The target is a DUF3022 domain-containing protein from Burkholderia.

Target sequence: MAILSLLRQRKEKGRMPGISLQELAFAYRAGERCEIWAVECATESRPVWTVEVVLFDDKKSFSLQGQRGAQRTWRDFDRVASVLKETCPGLTEIKVKFANSPNNGGQQKVSENEQ

Starting binder sequence: SSKERMAGMSPEEREENERIREEVRGEALNLFTTNFEVYERVRALGMEDLTKEYKELEKAFYKLLAGGLDARDAREFLRRLQDYVRRMRAALGL

Structure prediction before any mutation:
């Protein structure tokens, strides 16, 4: 399976809006109810981890992005957890979706290489 | 409305719109972050009108993050936030 074509299709059809680490930190500090998900995305080689944030006001999901709007990815879950704890001091809970979860079918990785 | 204006944009107009919205996001984030402790004082003192307006601006910021404001409305939001910060600080004698 060509991962690049899958990612481009998702990007072209309907992209989840992005949020930066700094914007997440602001929302968390402001007391906004944030549901934070670590999402494992299957690839042809090794899975990668992404982060999605749900803000309760609009029930809107955001993709955690870096500079230039590229989705942030990590190889290791431990790194995701460390980044989230550093960004959101006092965070006690995150939710996890593994790549083969029935609920993860529409949340596959959007883009492979935007940094 | 923002939605109607964005629906009619050319690709070049969309690129410029996104650039301006990203710029406003960064400037607004800086204003919220650097004035958060002042706002906490406003809230602790029970200054109801200033507290309510701050929360309205936070909601507008989240709408901007979700893609619900075009560049025109994002700039208006930023002007309102800048004005609010000046008034909030003046209310505390800062």
């Amino acid at each position: 399976m060509a991962i690049l074509s899958l990612l481009r299709q998702r990007k072209e059809k309907g992209r989840m809006p992005g949020i930066s680490l700094q914007e997440l930190a602001f929302a968390y500090r402001a007391g906004e109810r944030c549901e934070i998900w670590a999402v494992e995305c299957a690839t042809e080689s090794r899975p990668v981890w992404t982060v999605e944030v749900v803000l309760f006001d609009d029930k809107k999901s955001f993709s955690l992005q870096g500079q230039r709007g590229a989705q942030r990815t990590w190889r290791d879950f431990d790194r995701v957890a460390s980044v989230l704890k550093e960004t959101c001091p006092g965070l006690t809970e995150i939710k996890v979706k593994f790549a083969n979860s029935p609920n993860n079918g529409g949340q596959q990785k959007v883009s492979e290489n935007e940094q | 409305s923002s939605k109607e204006r964005m629906a009619g944009m050319s690709p070049e107009e969309r690129e410029e719109n996104e650039r301006i919205r990203e710029e406003v996001r960064g400037e607004a984030l800086n204003l919220f972050t650097t004035n958060f402790e002042v706002y906490e004082r406003v809230r602790a003192l029970g200054m109801e009108d200033l507290t309510k307006e701050y929360k309205e601006l936070e909601k507008a910021f989240y709408k901007l993050l979700a893609g619900g404001l075009d560049a025109r409305d994002a700039r208006e939001f930023l002007r309102r936030l800048q004005d609010y910060v000046r008034r909030m600080r003046a209310a505390l004698g800062l």

All structures and binding outcomes here are predictions drawn from a modeled interface, and none has been measured.

The first step, L29K, is predicted to leave the binder's hold on the target far looser than that of the starting design, which remains the baseline. L29, on binder helix 2, rests against target Q22, E23 and F26, whereas the lysine variant has no reliable placement. The site probably needs a nonpolar side chain, despite the acidic target residue nearby.

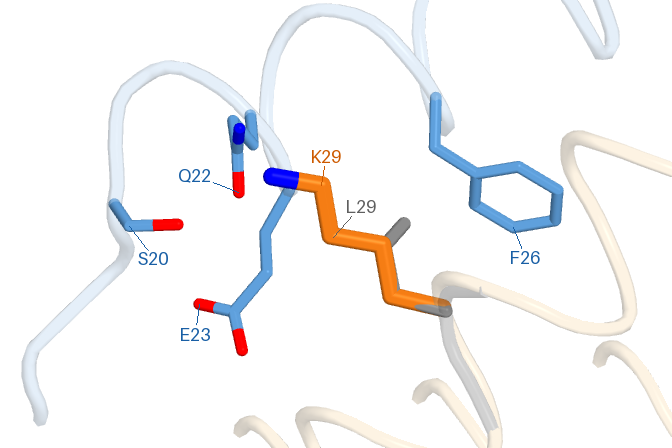
L29K laid onto the earlier pose, with the old side chain in gray, the new one in orange and target S20, Q22, E23 and F26 in blue. Throughout, dashed lines are the polar contacts of just the one model drawn; some don't hold up in repeat predictions, and the text doesn't count them.

The A66L variant is expected to be less able to bind the target. A66, on binder helix 3, fits against target K60 and F62, and with leucine the model cannot settle on a bound arrangement. Space here may be too limited for a larger side chain, and the baseline keeps alanine.

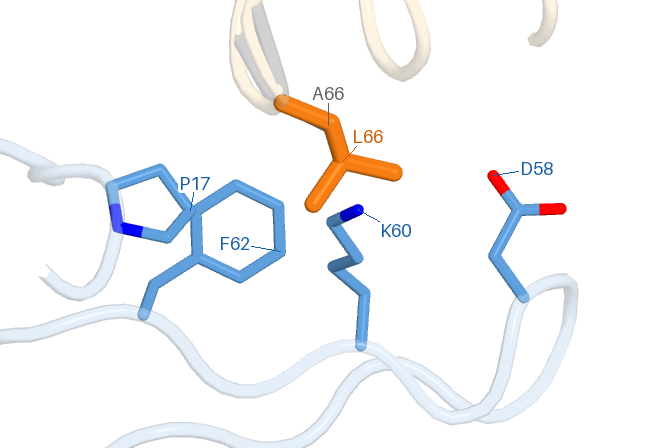
A66L laid onto the earlier pose, beside target P17, D58, K60 and F62.

According to the model, L65V likely has little effect on binding. Valine on helix 3 meets target E23 and F62 just as leucine does, and binder F61 adds a contact with target E23. A smaller aliphatic side chain seems adequate, but the swap is not carried forward.

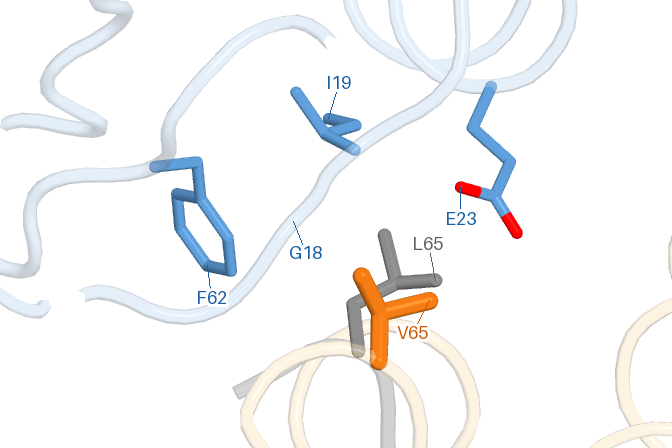
L65V with target G18, I19, E23 and F62.

K55L leaves the predicted hold looser than the baseline's and is dropped. The lysine, on helix 3, only grazes target A30, yet the leucine variant cannot be placed with confidence. So marginal a contact does not explain the loss.

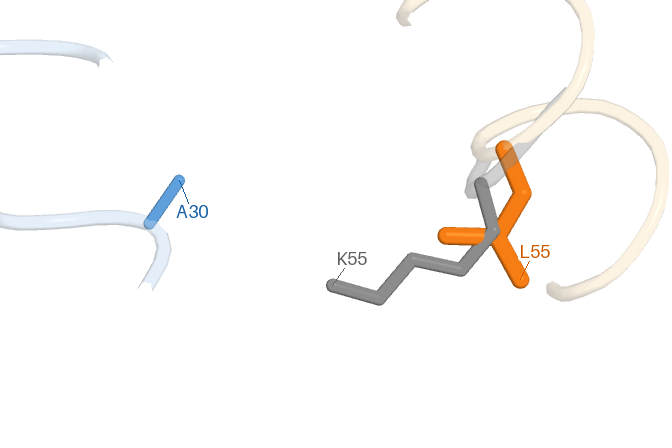
K55L beside target A30.

The L65Y+A66E variant is predicted to bind the target less well and is set aside. The original helix 3 pair covers target E23, K60 and F62, while the variant yields no dependable pose. Both swaps add bulk, so crowding is plausible, but their effects cannot be separated.

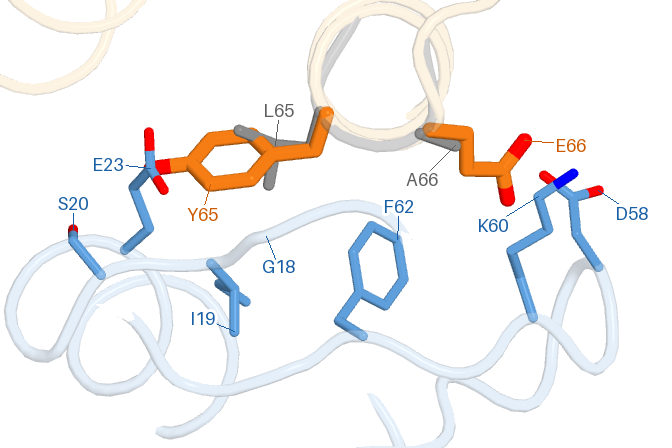
L65Y+A66E laid onto the earlier pose, among target residues including E23, K60 and F62.

In the model, M9K+K59E likely leaves binding about the same, and the baseline stands. Binder position 9 lies in a loop and has no lasting target contact with either side chain. On helix 3, K59E removes a faint contact with target D57, while binder Y62 picks up target F56. Neither swapped residue appears to contribute much in this design.

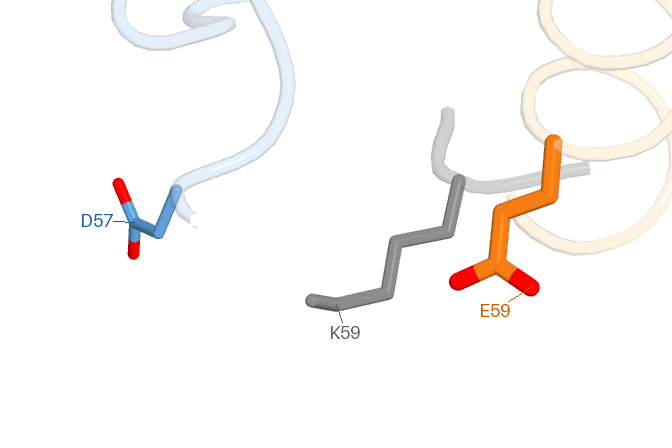
K59E beside target D57.

G68E makes the computed hold far tighter, and this variant becomes the baseline. The glycine, in a binder loop, makes no steady contact, whereas glutamate forms a salt bridge with target K60. Binder L65 also gains a contact with target I19. The benefit probably comes from giving the target lysine an oppositely charged partner while preserving the existing packing.

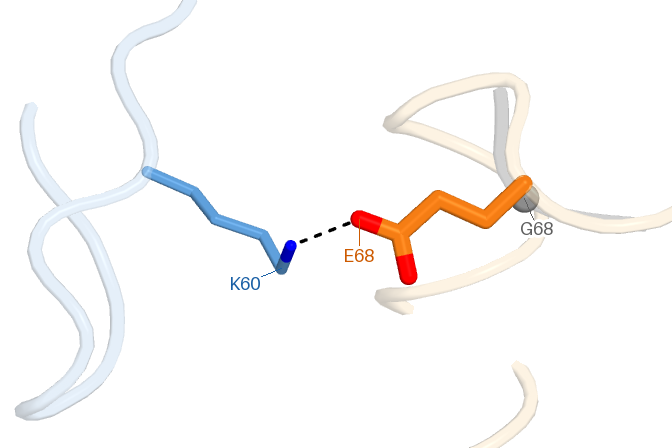
G68E beside target K60.

The E68Q variant is expected to be far less able to bind than this baseline. Glutamine is close to glutamate in size but neutral, and the salt bridge with target K60 gives way to a glancing touch. This comparison points to charge as the useful property, and the binder retains E68.

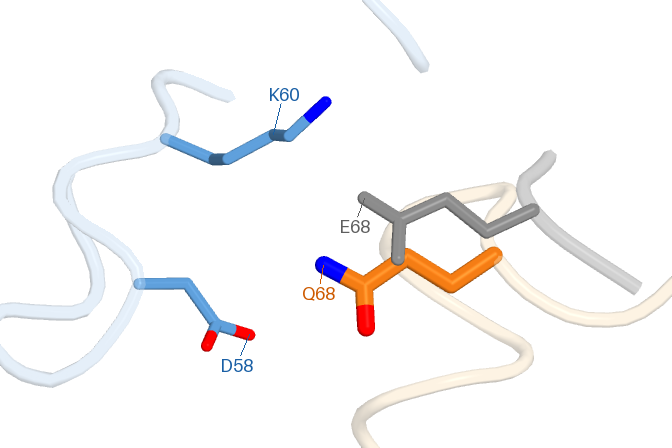
E68Q with target D58 and K60.

From what the model says, E58S+Y62F likely enhances binding, and both helix 3 swaps enter the baseline. Serine keeps the contact with target F26 while removing a negative charge close to target E32. Binder F62, like the tyrosine before it, lies against target F26, A27 and E32, but it trades target F56 for L55.

Elsewhere, binder K59 forms a salt bridge with target D58, binder R25 and F61 press against target E23, and binder L29 loses its contact with target F26. Relief of charge repulsion and a better fit for the less polar ring are both plausible causes, and this step does not distinguish them.

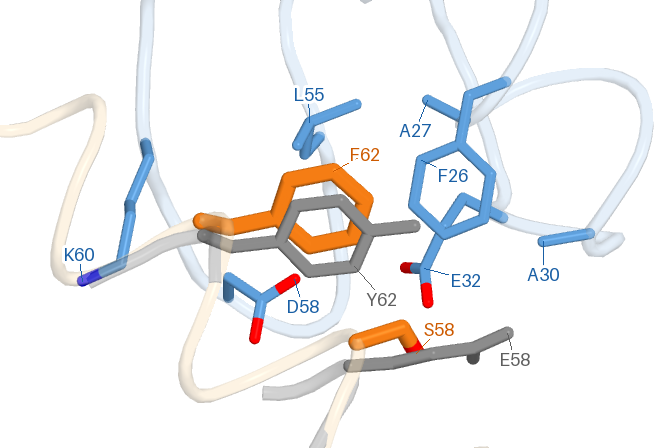
E58S+Y62F among target residues including F26, A27, E32 and L55.

L29E leaves the modeled hold far looser and is rejected. Leucine contacts target Q22 and E23, while glutamate keeps only E23 and sets a like charge beside it. Binder R25 also loses its packing against target E23, and binder K59 its bridge to target D58. Repulsion may contribute, but since lysine also fares badly here, loss of nonpolar packing is the likelier common cause.

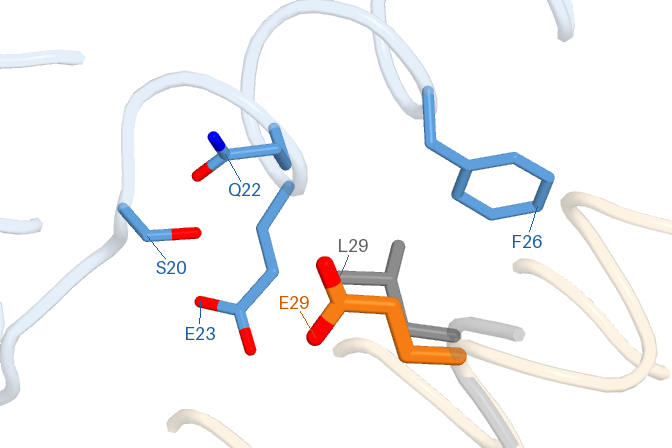
L29E with target S20, Q22, E23 and F26.

The Y54F+S58A variant is predicted to be about as able to bind as the baseline, which is kept. On helix 3, Y54 only brushes target F26 and A30, whereas phenylalanine settles against F26. Alanine touches that same target ring, as serine does. Binder F36 gains contacts with target F26 and A30, but the added packing brings no clear advantage.

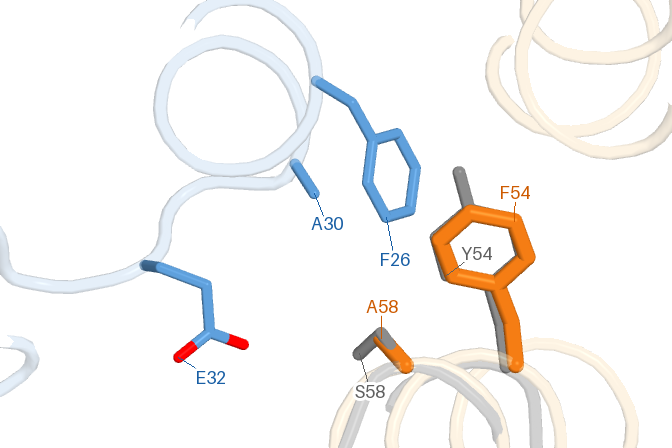
Y54F+S58A with target F26, A30 and E32.

The model indicates that R25Y+F32N likely diminishes binding greatly, and neither helix 2 swap is adopted. In the baseline, R25 hydrogen-bonds to the backbone of target G18 and lies along target E23, forming a salt bridge with it, while binder F32 leans on target F26. The variant has no trustworthy pose. Losing the charge pair, the aromatic contact or both could account for this.

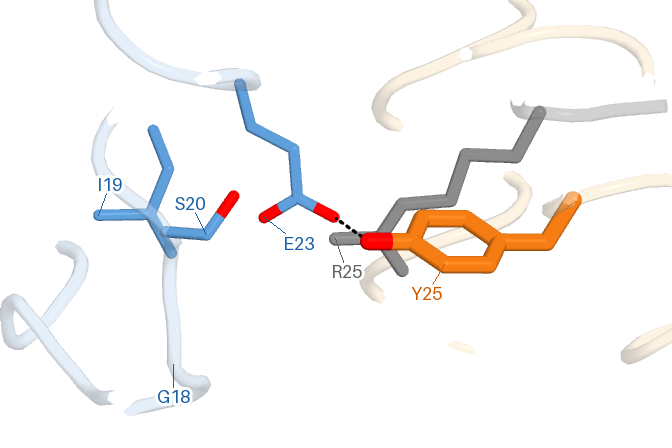
R25Y with target G18, I19, S20 and E23.

F61Y+L65Y is predicted to loosen the hold sharply, so the baseline is unchanged. Both helix 3 tyrosines hydrogen-bond to target E23, and binder Y65 also bonds to the backbone of target G18 and I19. However, binder R25 and position 61 stop packing against target E23, binder K59 loses target D58, and binder A66 loses target F62. The new hydrogen bonds apparently fail to repay the disturbance of neighboring contacts.

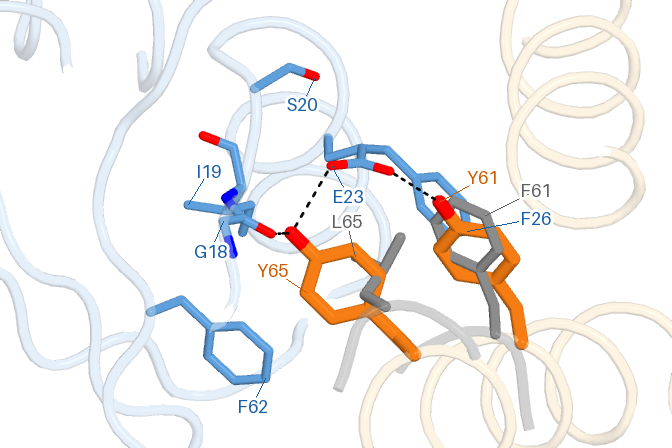
F61Y+L65Y among target residues including G18, I19, E23, F26 and F62.

With S58A alone, the binder is expected to be about as able to bind as before. Alanine and serine both contact target F26, which suggests that the hydroxyl is dispensable and a small, uncharged residue suffices. Serine stays in the baseline.

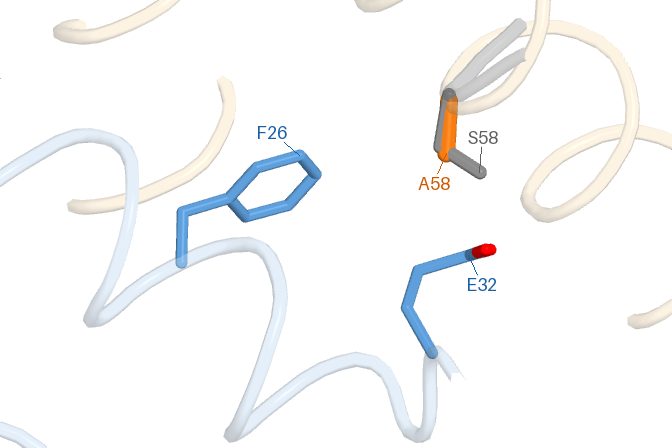
S58A with target F26 and E32.

By the model's account, F36Q+A66Y likely weakens binding, and the pair is discarded. On helix 2, glutamine retains the phenylalanine's contact with target R29 and adds a hydrogen bond to it. Binder Y66 keeps target K60 and F62 and also reaches P17. These contacts do not explain the decline, although it agrees with the earlier results for larger residues at binder position 66.

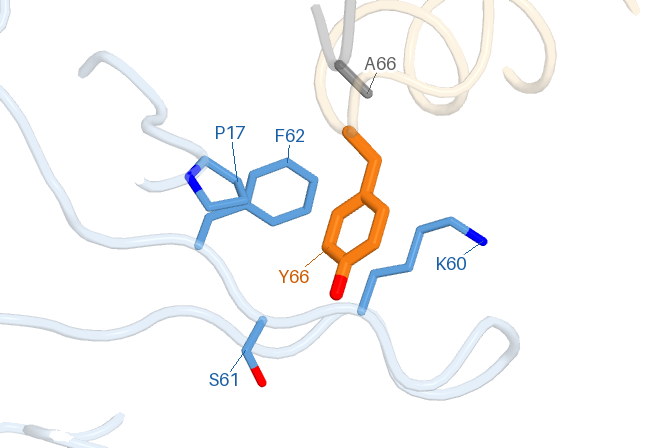
A66Y with target P17, K60, S61 and F62.

F36E+Y54L leaves the computed hold looser and is not kept. Glutamate stays against target R29 and forms a salt bridge with it, binder R43 hydrogen-bonds to that residue's backbone, and binder K55 pairs with target D57. Meanwhile, leucine gives up the tyrosine's light contacts with target F26 and A30, and binder R25 loses its packing against target E23. The lost aromatic surface may outweigh the new polar contacts, though neither swap is tested alone.

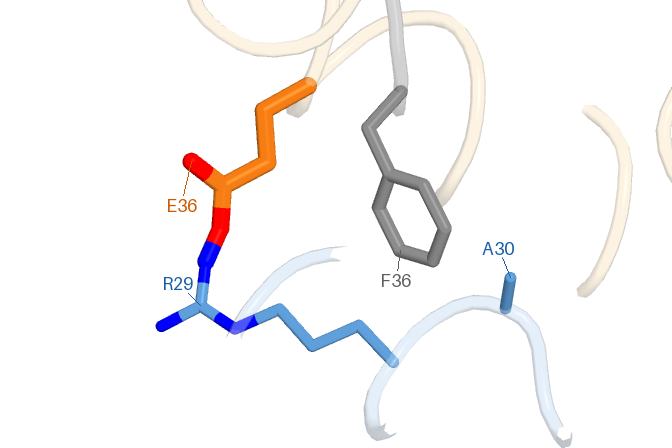
F36E with target R29 and A30.

The single R25Y variant is predicted to be far less able to bind, and arginine is retained. Tyrosine hydrogen-bonds to target E23 but lacks both the salt bridge and the bond to the backbone of target G18. The binder shifts, so that its L29 leaves target Q22 and E23 and its F61 leaves E23. New contacts from binder R43, Y54 and F62 to target R29, A30 and I19, respectively, do not compensate. The arginine appears to help fix the binder's position.

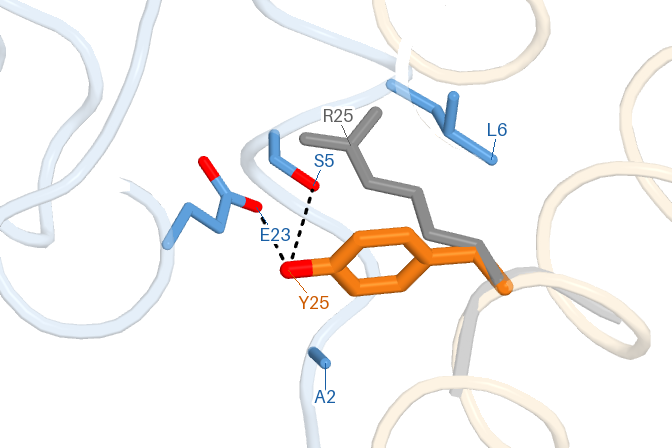
R25Y with the old binder laid onto the new pose, alongside target A2, S5, L6 and E23.

The best design in the series carries G68E+E58S+Y62F. It is predicted to bind far better than the starting design, and its interface is modeled with confidence.

Final binder sequence: SSKERMAGMSPEEREENERIREEVRGEALNLFTTNFEVYERVRALGMEDLTKEYKELSKAFFKLLAGELDARDAREFLRRLQDYVRRMRAALGL

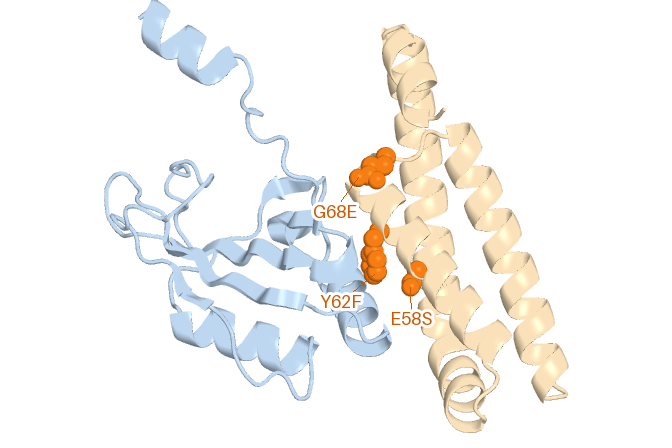
The whole final complex, with the target in pale blue, the binder in pale orange and side chains that differ from the start as orange spheres.

Against this target, the predictions favor a largely nonpolar binder face supported by matched charges. Binder position 25 calls for arginine, which engages target E23 and the G18 backbone, and position 68 for a negative charge opposite target K60. Binder K59 adds a bridge to target D58, though its value is not isolated. The packing comes from binder L29 against target Q22 and E23, the rings of binder F32, F61 and F62 around target F26, and binder F36 against target R29. Near target F62, the predictions favor an aliphatic residue at binder position 65 and alanine at 66. Binder position 58, close to target E32, suits a small neutral residue such as serine or alanine.

The predictions disfavor a charge of either sign at binder position 29, removal of the charge at 25 or 68, leucine at 55 and added bulk at 66. Tyrosines at 61 and 65 and polar replacements at 36 also fare poorly, although they are tested only in paired swaps. Extra hydrogen bonds or salt bridges do not reliably improve predicted binding, particularly when existing packing is lost along the way.